# Substitutions in a minibinder directed at an Hsp90 ATPase activator homologue

A site that mixes exposed hydrophobic side chains with charged ones poses a double problem: a binder must cover the nonpolar surface without stripping water from charges it cannot pair. The target here, the Activator of Hsp90 ATPase homologue 1/2-like C-terminal domain-containing protein from Bacteroidota, presented such a site. All structures and binding changes were computed, and none was checked by experiment.

Target sequence: MQRENKTVVPEIITIRLFNHPINQVFNAWADPQLLAQWWGPKGFSNTFHEFDFTAGGEWKFTMHAPDGTDYFNECRFVEIKSPDKIVLEHIEPIHTFTVTATFEELNKSTRLSFSMQFDLLSEYEKLHHFIAAANEENFDRLEYVLQHQK

Starting 91-residue minibinder: SRSRRGLRELREKIKKLRRAAGNPYALFYPLYYFLSRVEKPEERRRVFSALSDEEAEEIMRLMEEILDMVLEGKLDEKRVRELIDRIDELV

Structure prediction before any mutation:
């Protein structure tokens, strides 16, 4: 049945409105000095090893846990359309999801639509509540960075 | 000894979990990766070689309880520390 072929995709969607212009919000992703301040779990810090912000470019970074443990992460940018869209794949340590971020300018504000699409339904089912909450906290930190950058 | 390498790895894990006990994000990574790894029989045997099957299963159950609190967004730090202490007694 054609209607039944539209299955639920294992996808977490977070929508946020930032009271900042689209180029400023997009730049918080494009500038590694800004991105490192808000990307990742609460209480962690980042060291970027590679950050080639272009389609096909690599993003490799280490997240530093408060307990001193390091977590290496590898991503690849799939599509970058400044200032409207970023698509990236998370490859390591969990090779399971694609991020699509879209930016829409609404007067002087920006609506971010942030999609995480999982390759495996079982990981989505196990993790989606935890990750959805973490994404909201990430974007609270993004808002903080935008407010404290001139 | 080779059996002692698994115990040293577990003891290091316990120390990291204890330092992370109040932070659900810091608990998530060591628990999720460890539990996923020891689903493989060869890794389970390597890590738990100095322990009985019953002891290994109890450690994994205790770690799963901590991970469940993390995933549910209902972290109880006192309970986490109690579970870590129980794991420490088995190792």
């Amino acid at each position: 049945m054609q209607r039944e072929n539209k299955t639920v995709v294992p996808e977490i969607i977070t929508i946020r409105l930032f009271n900042h212009p689209i180029n400023q919000v997009f730049n918080a992703w494009a500038d590694p000095q800004l991105l490192a301040q808000w990307w990742g779990p609460k209480g962690f810090s980042n060291t970027f090893h590679e950050f080639d912000f272009t389609a096909g470019g690599e993003w490799k970074f280490t997240m530093h846990a408060p307990d001193g443990t390091d977590y290496f992460n590898e991503c690849r940018f799939v599509e970058i359309k400044s200032p409207d869209k970023i698509v990236l794949e998370h490859i390591e340590p969990i090779h399971t999801f694609t991020v699509t971020a879209t930016f829409e300018e609404l007067n002087k504000s920006t609506r971010l639509s942030f999609s995480m699409q999982f390759d495996l339904l079982s990981e989505y089912e196990k993790l989606h509540h935890f990750i959805a909450a973490a994404n909201e906290e990430n974007f609270d930190r993004l808002e903080y960075v935008l407010q404290h950058q001139k | 000894s080779r059996s002692r390498r698994g115990l040293r790895e577990l003891r290091e894990k316990i120390k990291k979990l204890r330092r992370a006990a109040g932070n659900p994000y810091a608990l998530f990574y060591p628990l999720y990766y460890f539990l996923s790894r020891v689903e493989k029989p060869e890794e389970r045997r390597r890590v738990f070689s100095a322990l009985s099957d019953e002891e290994a299963e109890e450690i994994m159950r205790l770690m799963e309880e901590i991970l469940d609190m993390v995933l549910e967004g209902k972290l109880d730090e006192k309970r986490v520390r109690e579970l870590i202490d129980r794991i420490d007694e088995l190792v």

Each mutant was made from the best design so far, the incumbent, and compared with it. Substitutions always refer to the binder.

## Helix 2 and its flanking contacts

The first mutant combined R19L, N23Q, P24G and L71M. Binder Arg19 had hydrogen-bonded to the backbone of target Asp67, and Leu71 had rested against target Lys126 and Phe130. Binder Asn23 had grazed target Lys42 and Pro66, and binder Pro24 had grazed Phe130. The predicted annotation for this set was strongly affinity-reducing. No reliable pose emerged, though a lost hydrogen bond and a more flexible start to helix 2 were plausible causes.

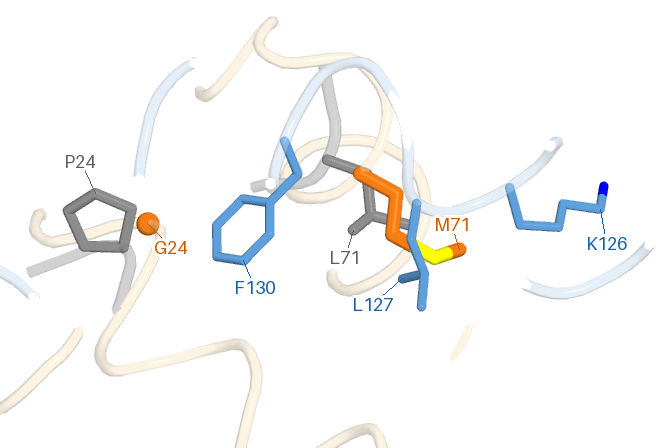
L71M and P24G near target Lys126, Leu127 and Phe130, with old side chains gray, new ones orange and target residues blue. Here and below, any dashes link polar atoms that lie close in one sampled model; the description keeps to bonds found in a majority of the models.

Y25F, I66L, V70A and L71A came next. Binder Tyr25 had lain against target Pro41, Lys42, Phe130, Ala134 and Glu137, hydrogen-bonding to the last. Binder Val70 and Leu71 had covered target Phe130, while Ile66 lacked a steady contact. Incorporating these substitutions was predicted to reduce affinity sharply. The binder could not be placed with confidence, perhaps because it lost a hydroxyl and nonpolar bulk together.

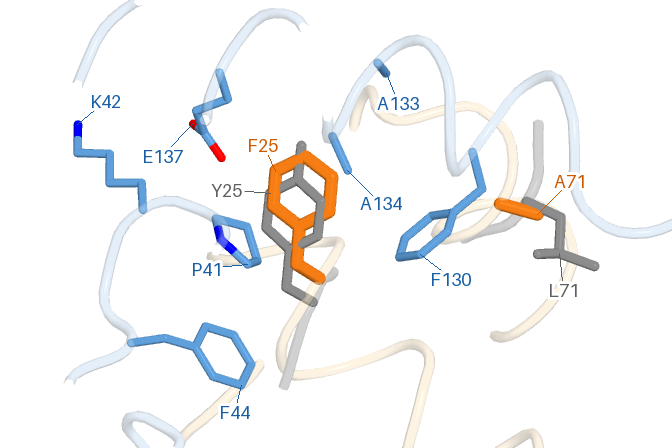
Y25F and L71A with target Pro41, Phe130, Ala134 and Glu137.

K16R, A20G, Y25R and Y32H altered the same tyrosine, two helix 1 residues that brushed target Asp67, and binder Tyr32, which had met target Lys126 and Leu127. Following these changes, modelled binding was greatly reduced. No dependable complex resulted; arginine and histidine probably suited the nonpolar surface less well than the tyrosines had.

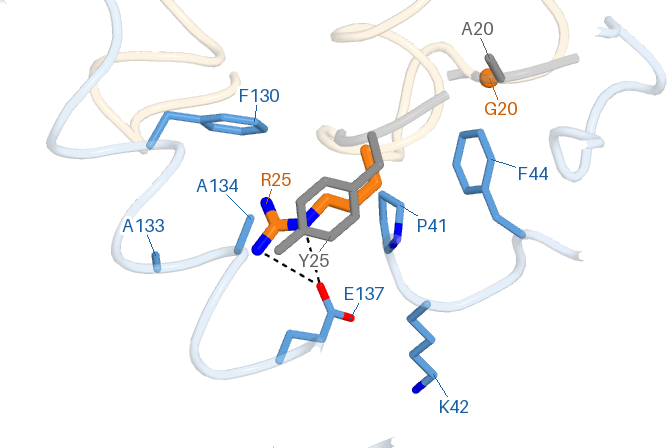
Y25R and A20G with target Pro41, Lys42, Phe130 and Glu137.

Y25M and L71S replaced two side chains that had shared target Phe130. Modelling suggested that the pair might render the binder less potent than the incumbent at binding the target. The pose was uncertain, but methionine lacked the flat ring and hydroxyl, and serine likely offered too little hydrophobic surface.

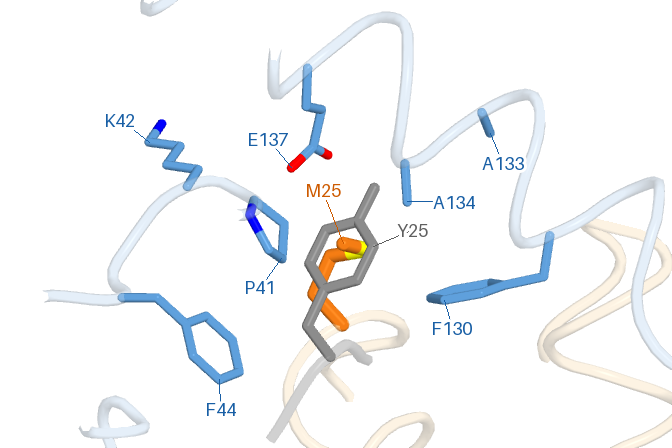
Y25M among target Pro41, Phe44, Phe130 and Glu137.

F28W alone enlarged a helix 2 ring that had sat against target Leu127 and Phe130. In predicted binding, this mutant was severely impaired. Its contacts could not be assigned, but the result suggested a space that fitted phenylalanine and could not accommodate the larger indole.

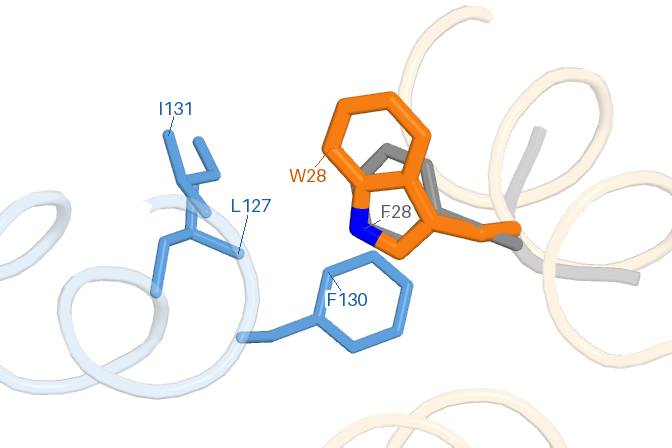
F28W beside target Leu127, Phe130 and Ile131.

## The target's Asp67 loop and nearby surface

S3A and K16H changed a helix 1 serine without steady contacts and a lysine that had skimmed target Asp67 and Thr69. The pair was entered as essentially no change in computed binding, and was not kept. Binder His16 hydrogen-bonded to target Thr69, a gain that may have been offset by the cost of displacing water.

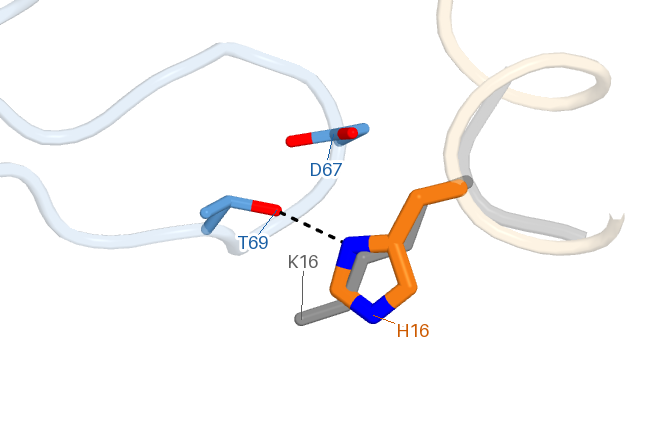
K16H beside target Asp67 and Thr69.

Y29V and Y32E removed two rings. Binder Tyr29 had nestled among target Pro41, Phe44, Met63 and Tyr71, and Tyr32 against target Lys126 and Leu127. The predicted annotation was affinity-reducing. No trustworthy pose was found; any attraction between the new glutamate and target Lys126 apparently failed to repay the lost aromatic packing.

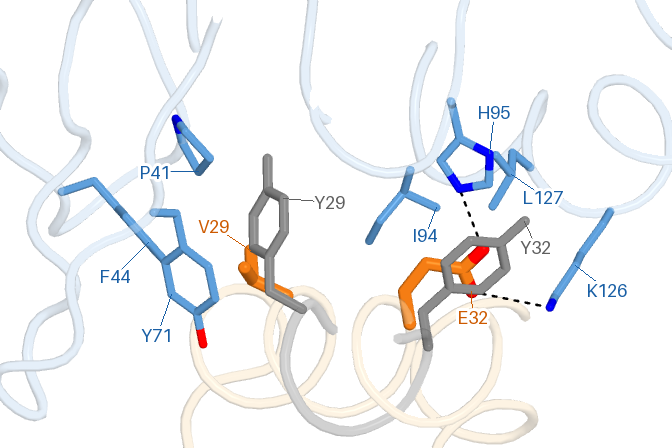
Y32E and Y29V with target Pro41, Phe44, Tyr71, Lys126 and Leu127.

R19H replaced the arginine bonded to the backbone of target Asp67. Incorporating it was not expected to alter affinity appreciably, and the incumbent stayed. Binder His19 leaned on Asp67 instead, suggesting that packing could stand in for that hydrogen bond.

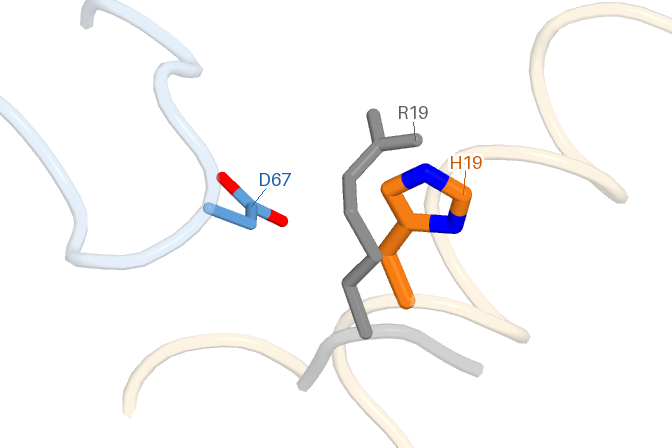
R19H beside target Asp67.

R19A, A20P, A26Q and V70Y changed two neighbours of target Asp67, an alanine lightly touching target Phe44 and Pro66, and the valine on target Phe130. Following these substitutions, predicted binding fell steeply. The placement was unreliable; proline may have distorted helix 1, or the larger side chains may have crowded the interface.

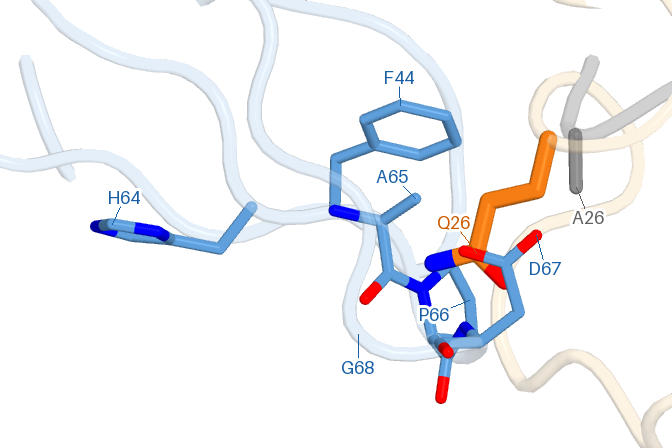
A26Q near target Phe44, Pro66 and Asp67, with the mutant laid onto the earlier design's pose.

P30K replaced a helix 2 proline that had only just reached target Tyr71. The prediction was that it might make the binder more potent at binding than the incumbent, and it was carried forward. Binder Lys30 formed a salt bridge with target Asp67 and a hydrogen bond to Thr69. Binder Ala20 also settled onto target Asp67, and binder Tyr25 onto target Phe44. Charge pairing probably helped, as might removing a proline from within the helix.

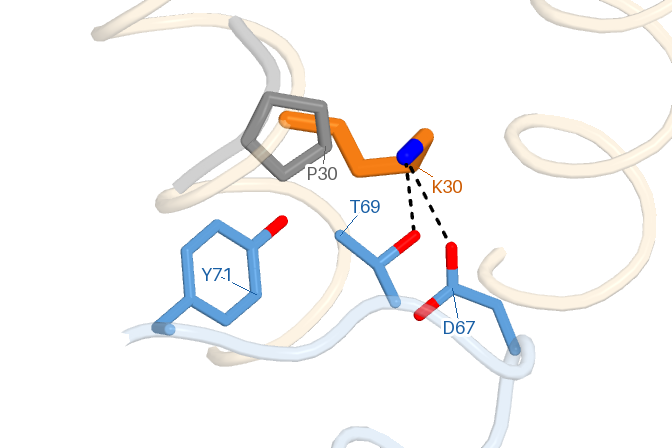
P30K with target Asp67, Thr69 and Tyr71.

## The polar rim and the hydrophobic centre

I14V and P24K altered an isoleucine with no steady target contact and the proline at the edge of target Phe130. In modelled binding, this mutant was improved, and it became the incumbent. Binder Lys24 made a salt bridge with target Glu137, whereas Val14 still lacked a contact. The new charge pair was the likelier cause, although it was not tested alone.

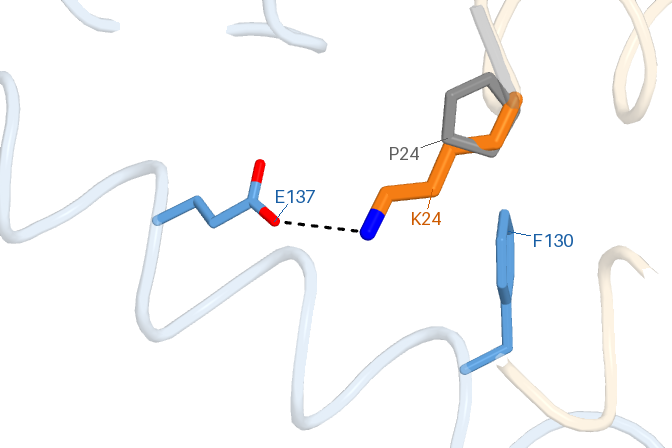
P24K beside target Phe130 and Glu137.

K16H was then paired with N23D. Binder Lys16 had brushed target Asp67, Gly68 and Thr69, while Asn23 by now hydrogen-bonded to the backbone of target Lys42 and lay against Pro66. The pair was entered as a predicted regression from the incumbent. Binder His16 bonded to target Thr69, Lys30 to target Tyr71, and Ser36 met target Ile94. However, binder Asp23 only grazed target Pro66, and Ala26 lost its packing against target Phe44 and Pro66. In this background, the gains seemingly did not cover the losses.

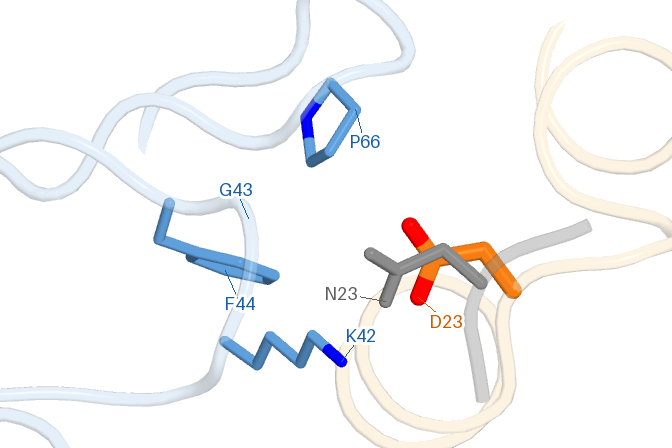
N23D near target Lys42, Gly43, Phe44 and Pro66.

K16Y, Y33V, V70W and L71M changed that same lysine, a tyrosine resting on target Tyr71, Pro93 and Ile94, and both helix 4 residues over target Phe130. The computed annotation was strongly affinity-reducing. Without a credible pose the cause remained open, though a gap at binder position 33 or crowding at 70 was plausible.

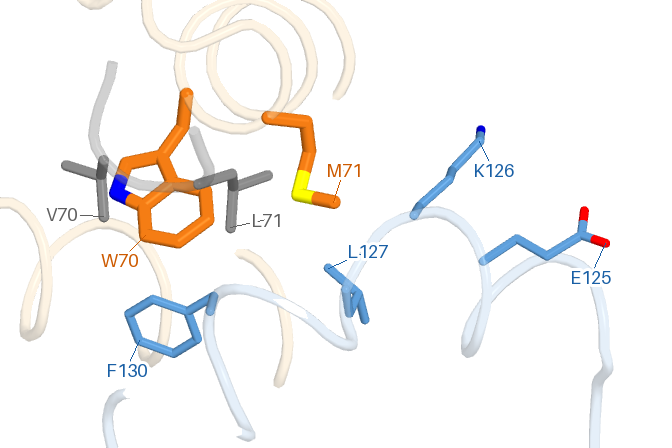
L71M and V70W with target Lys126, Leu127 and Phe130.

K16F, R19I, A26G and Y32F replaced two basic residues near target Asp67, the alanine on target Phe44 and Pro66, and the tyrosine on target Leu127. Incorporating them was predicted to reduce affinity greatly. Binder Phe32 still met target Leu127, and Ile19 touched target Asp67 without a hydrogen bond. Binder Phe16 had no steady partner, Gly26 scarcely reached target Tyr71, and binder Ala20 and Asn23 lost their contacts. The damage therefore seemed to lie along the target's loops.

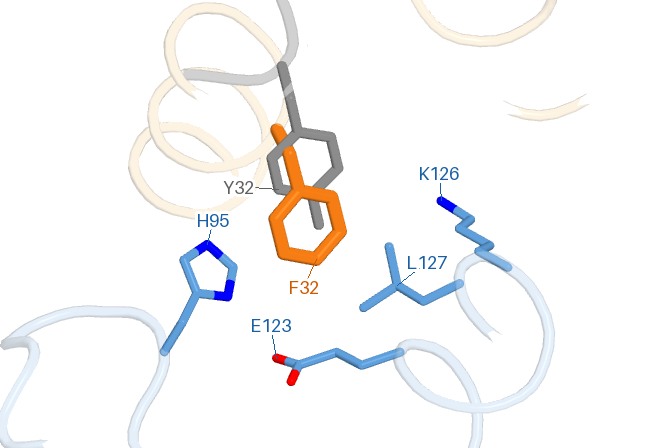
Y32F among target His95, Glu123, Lys126 and Leu127.

R19F, K24R, A26P and L71I altered the respective partners of target Asp67, Glu137, the Phe44–Pro66 patch and the helix bearing Phe130. Following these changes, computed binding was much reduced. No convincing pose remained, so no single cause could be identified; proline or β-branched isoleucine may have disturbed helical packing.

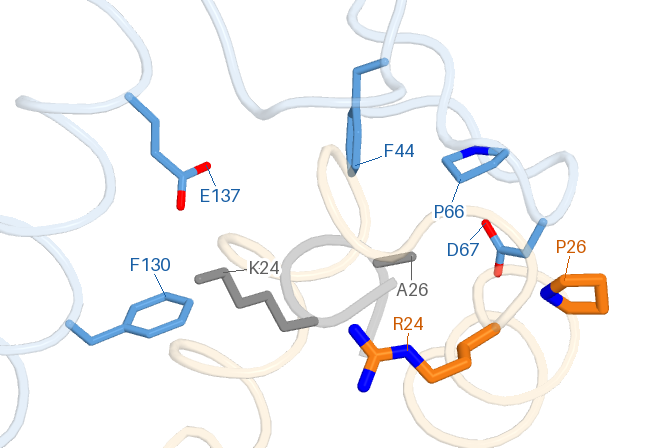
A26P and K24R near target Phe44, Pro66 and Glu137, with the mutant laid onto the earlier design's pose.

K16F, N23Y, A26R and V70Y replaced residues lying by target Thr69, Lys42, Phe44 and Phe130, respectively. Modelling indicated that they might leave the binder far less potent at binding than the incumbent. The complex was poorly defined, possibly because the added bulk held the surfaces apart.

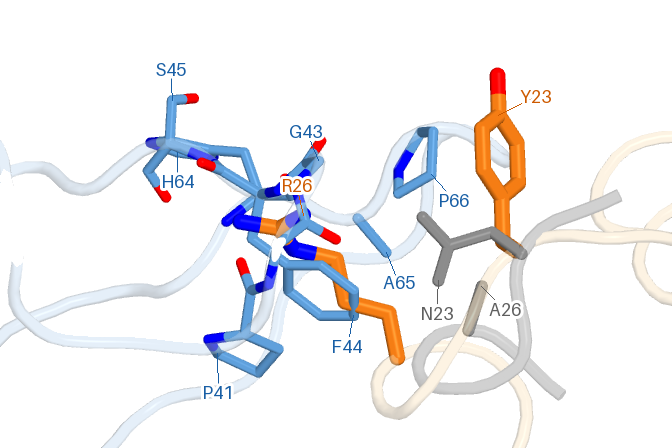
A26R and N23Y near target Lys42, Phe44 and Pro66, with the mutant laid onto the earlier design's pose.

## Around target Asp67, Thr69 and Tyr71

S3A, K16H, N23D and K30A were combined. Binder Lys30 had engaged target Asp67 and Thr69, which binder Lys16 only brushed; Asn23 had held target Lys42 and Pro66, and Ser3 had no steady partner. In predicted binding, the mutant was improved, and all four substitutions were kept.

Binder His16 now hydrogen-bonded to target Asp67, Thr69 and Tyr71, while binder Ala30 and Asp23 made only glancing contacts. Binder Arg19 gained a hydrogen bond to target Thr69, and Glu64 a salt bridge to target Lys126, although binder Arg19 and Ala26 lost packing. Because K16H with N23D had fared worse beside Lys30, shortening that lysine probably freed the site for histidine. A contribution from S3A could not be excluded.

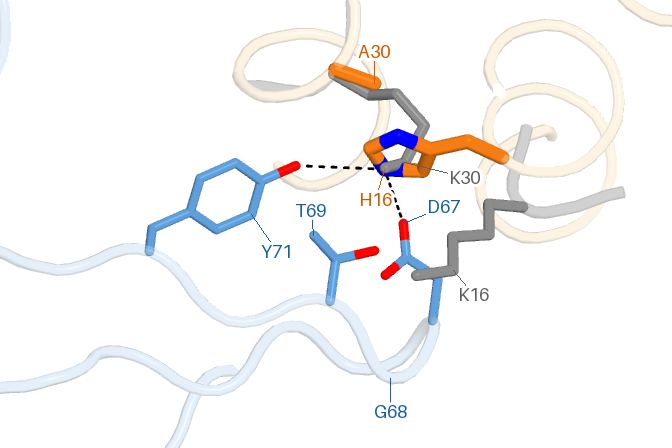
K16H and K30A with target Asp67, Gly68, Thr69 and Tyr71.

A26E replaced an alanine in light contact with target Phe44, Pro66, Asp67 and Tyr71. It was entered as a regression in predicted binding and was not kept. Binder Glu26 pressed against the first three and hydrogen-bonded to the Asp67 backbone, but brought two negative charges close together. Binder Arg19 lost its bond to target Thr69, and Ala20 its packing against target Asp67. Repulsion and crowding likely outweighed the added contact.

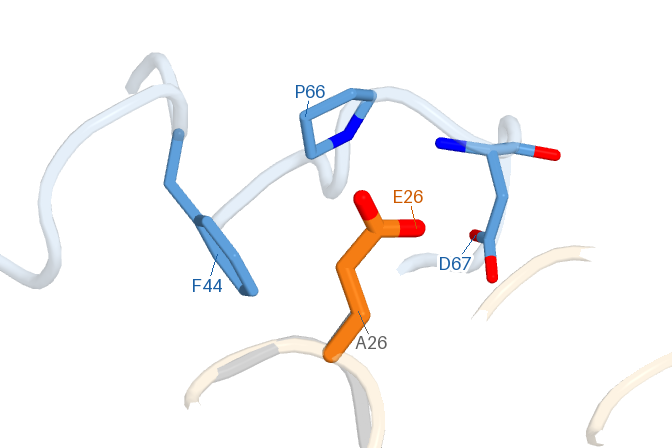
A26E beside target Phe44, Pro66 and Asp67.

## The interface as a whole

The best design carried S3A, I14V, K16H, N23D, P24K and P30A relative to the start. It was predicted to bind far better than the starting design, with a confidently modelled interface.

Final sequence: SRARRGLRELREKVKHLRRAAGDKYALFYALYYFLSRVEKPEERRRVFSALSDEEAEEIMRLMEEILDMVLEGKLDEKRVRELIDRIDELV

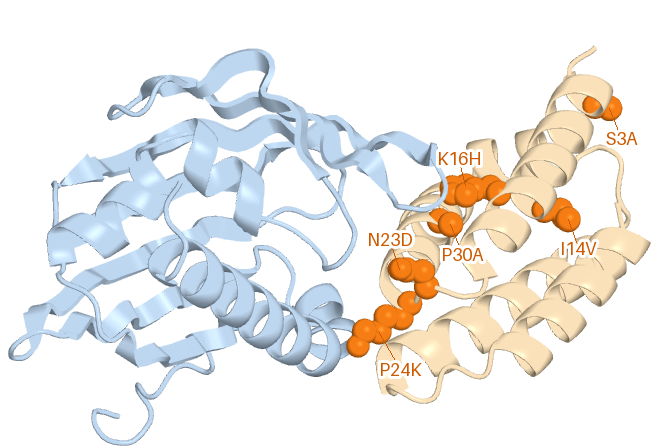
The final complex, with the target pale blue, the binder pale orange and side chains that differ from the start as orange spheres.

The predictions favored an aromatic face on binder helix 2: Tyr25 spanning target Pro41, Phe130 and Glu137, Phe28 on target Leu127 and Phe130, Tyr29 on target Phe44 and Met63, Tyr32 on target Leu127, and Tyr33 on target Tyr71, Pro93 and Ile94. The binder's aliphatic Val70 and Leu71 completed the cover over target Phe130. Every mutant that altered this group fared worse, although only Phe28 was changed alone.

At the rim, the predictions favored complementary polar partners: binder Lys24 for target Glu137, binder Glu64 for target Lys126, and hydrogen-bond donors for target Asp67 and Thr69. That last role was served by binder Lys30 or, in the best design, by His16 with a small Ala30, while position 19 accepted arginine or histidine. The predictions argued against tryptophan at binder position 28, proline at 30, and placing His16 and Lys30 on the same target residues alongside Asp23. They also favored keeping alanine at position 26, where an acidic side chain lay too close to target Asp67.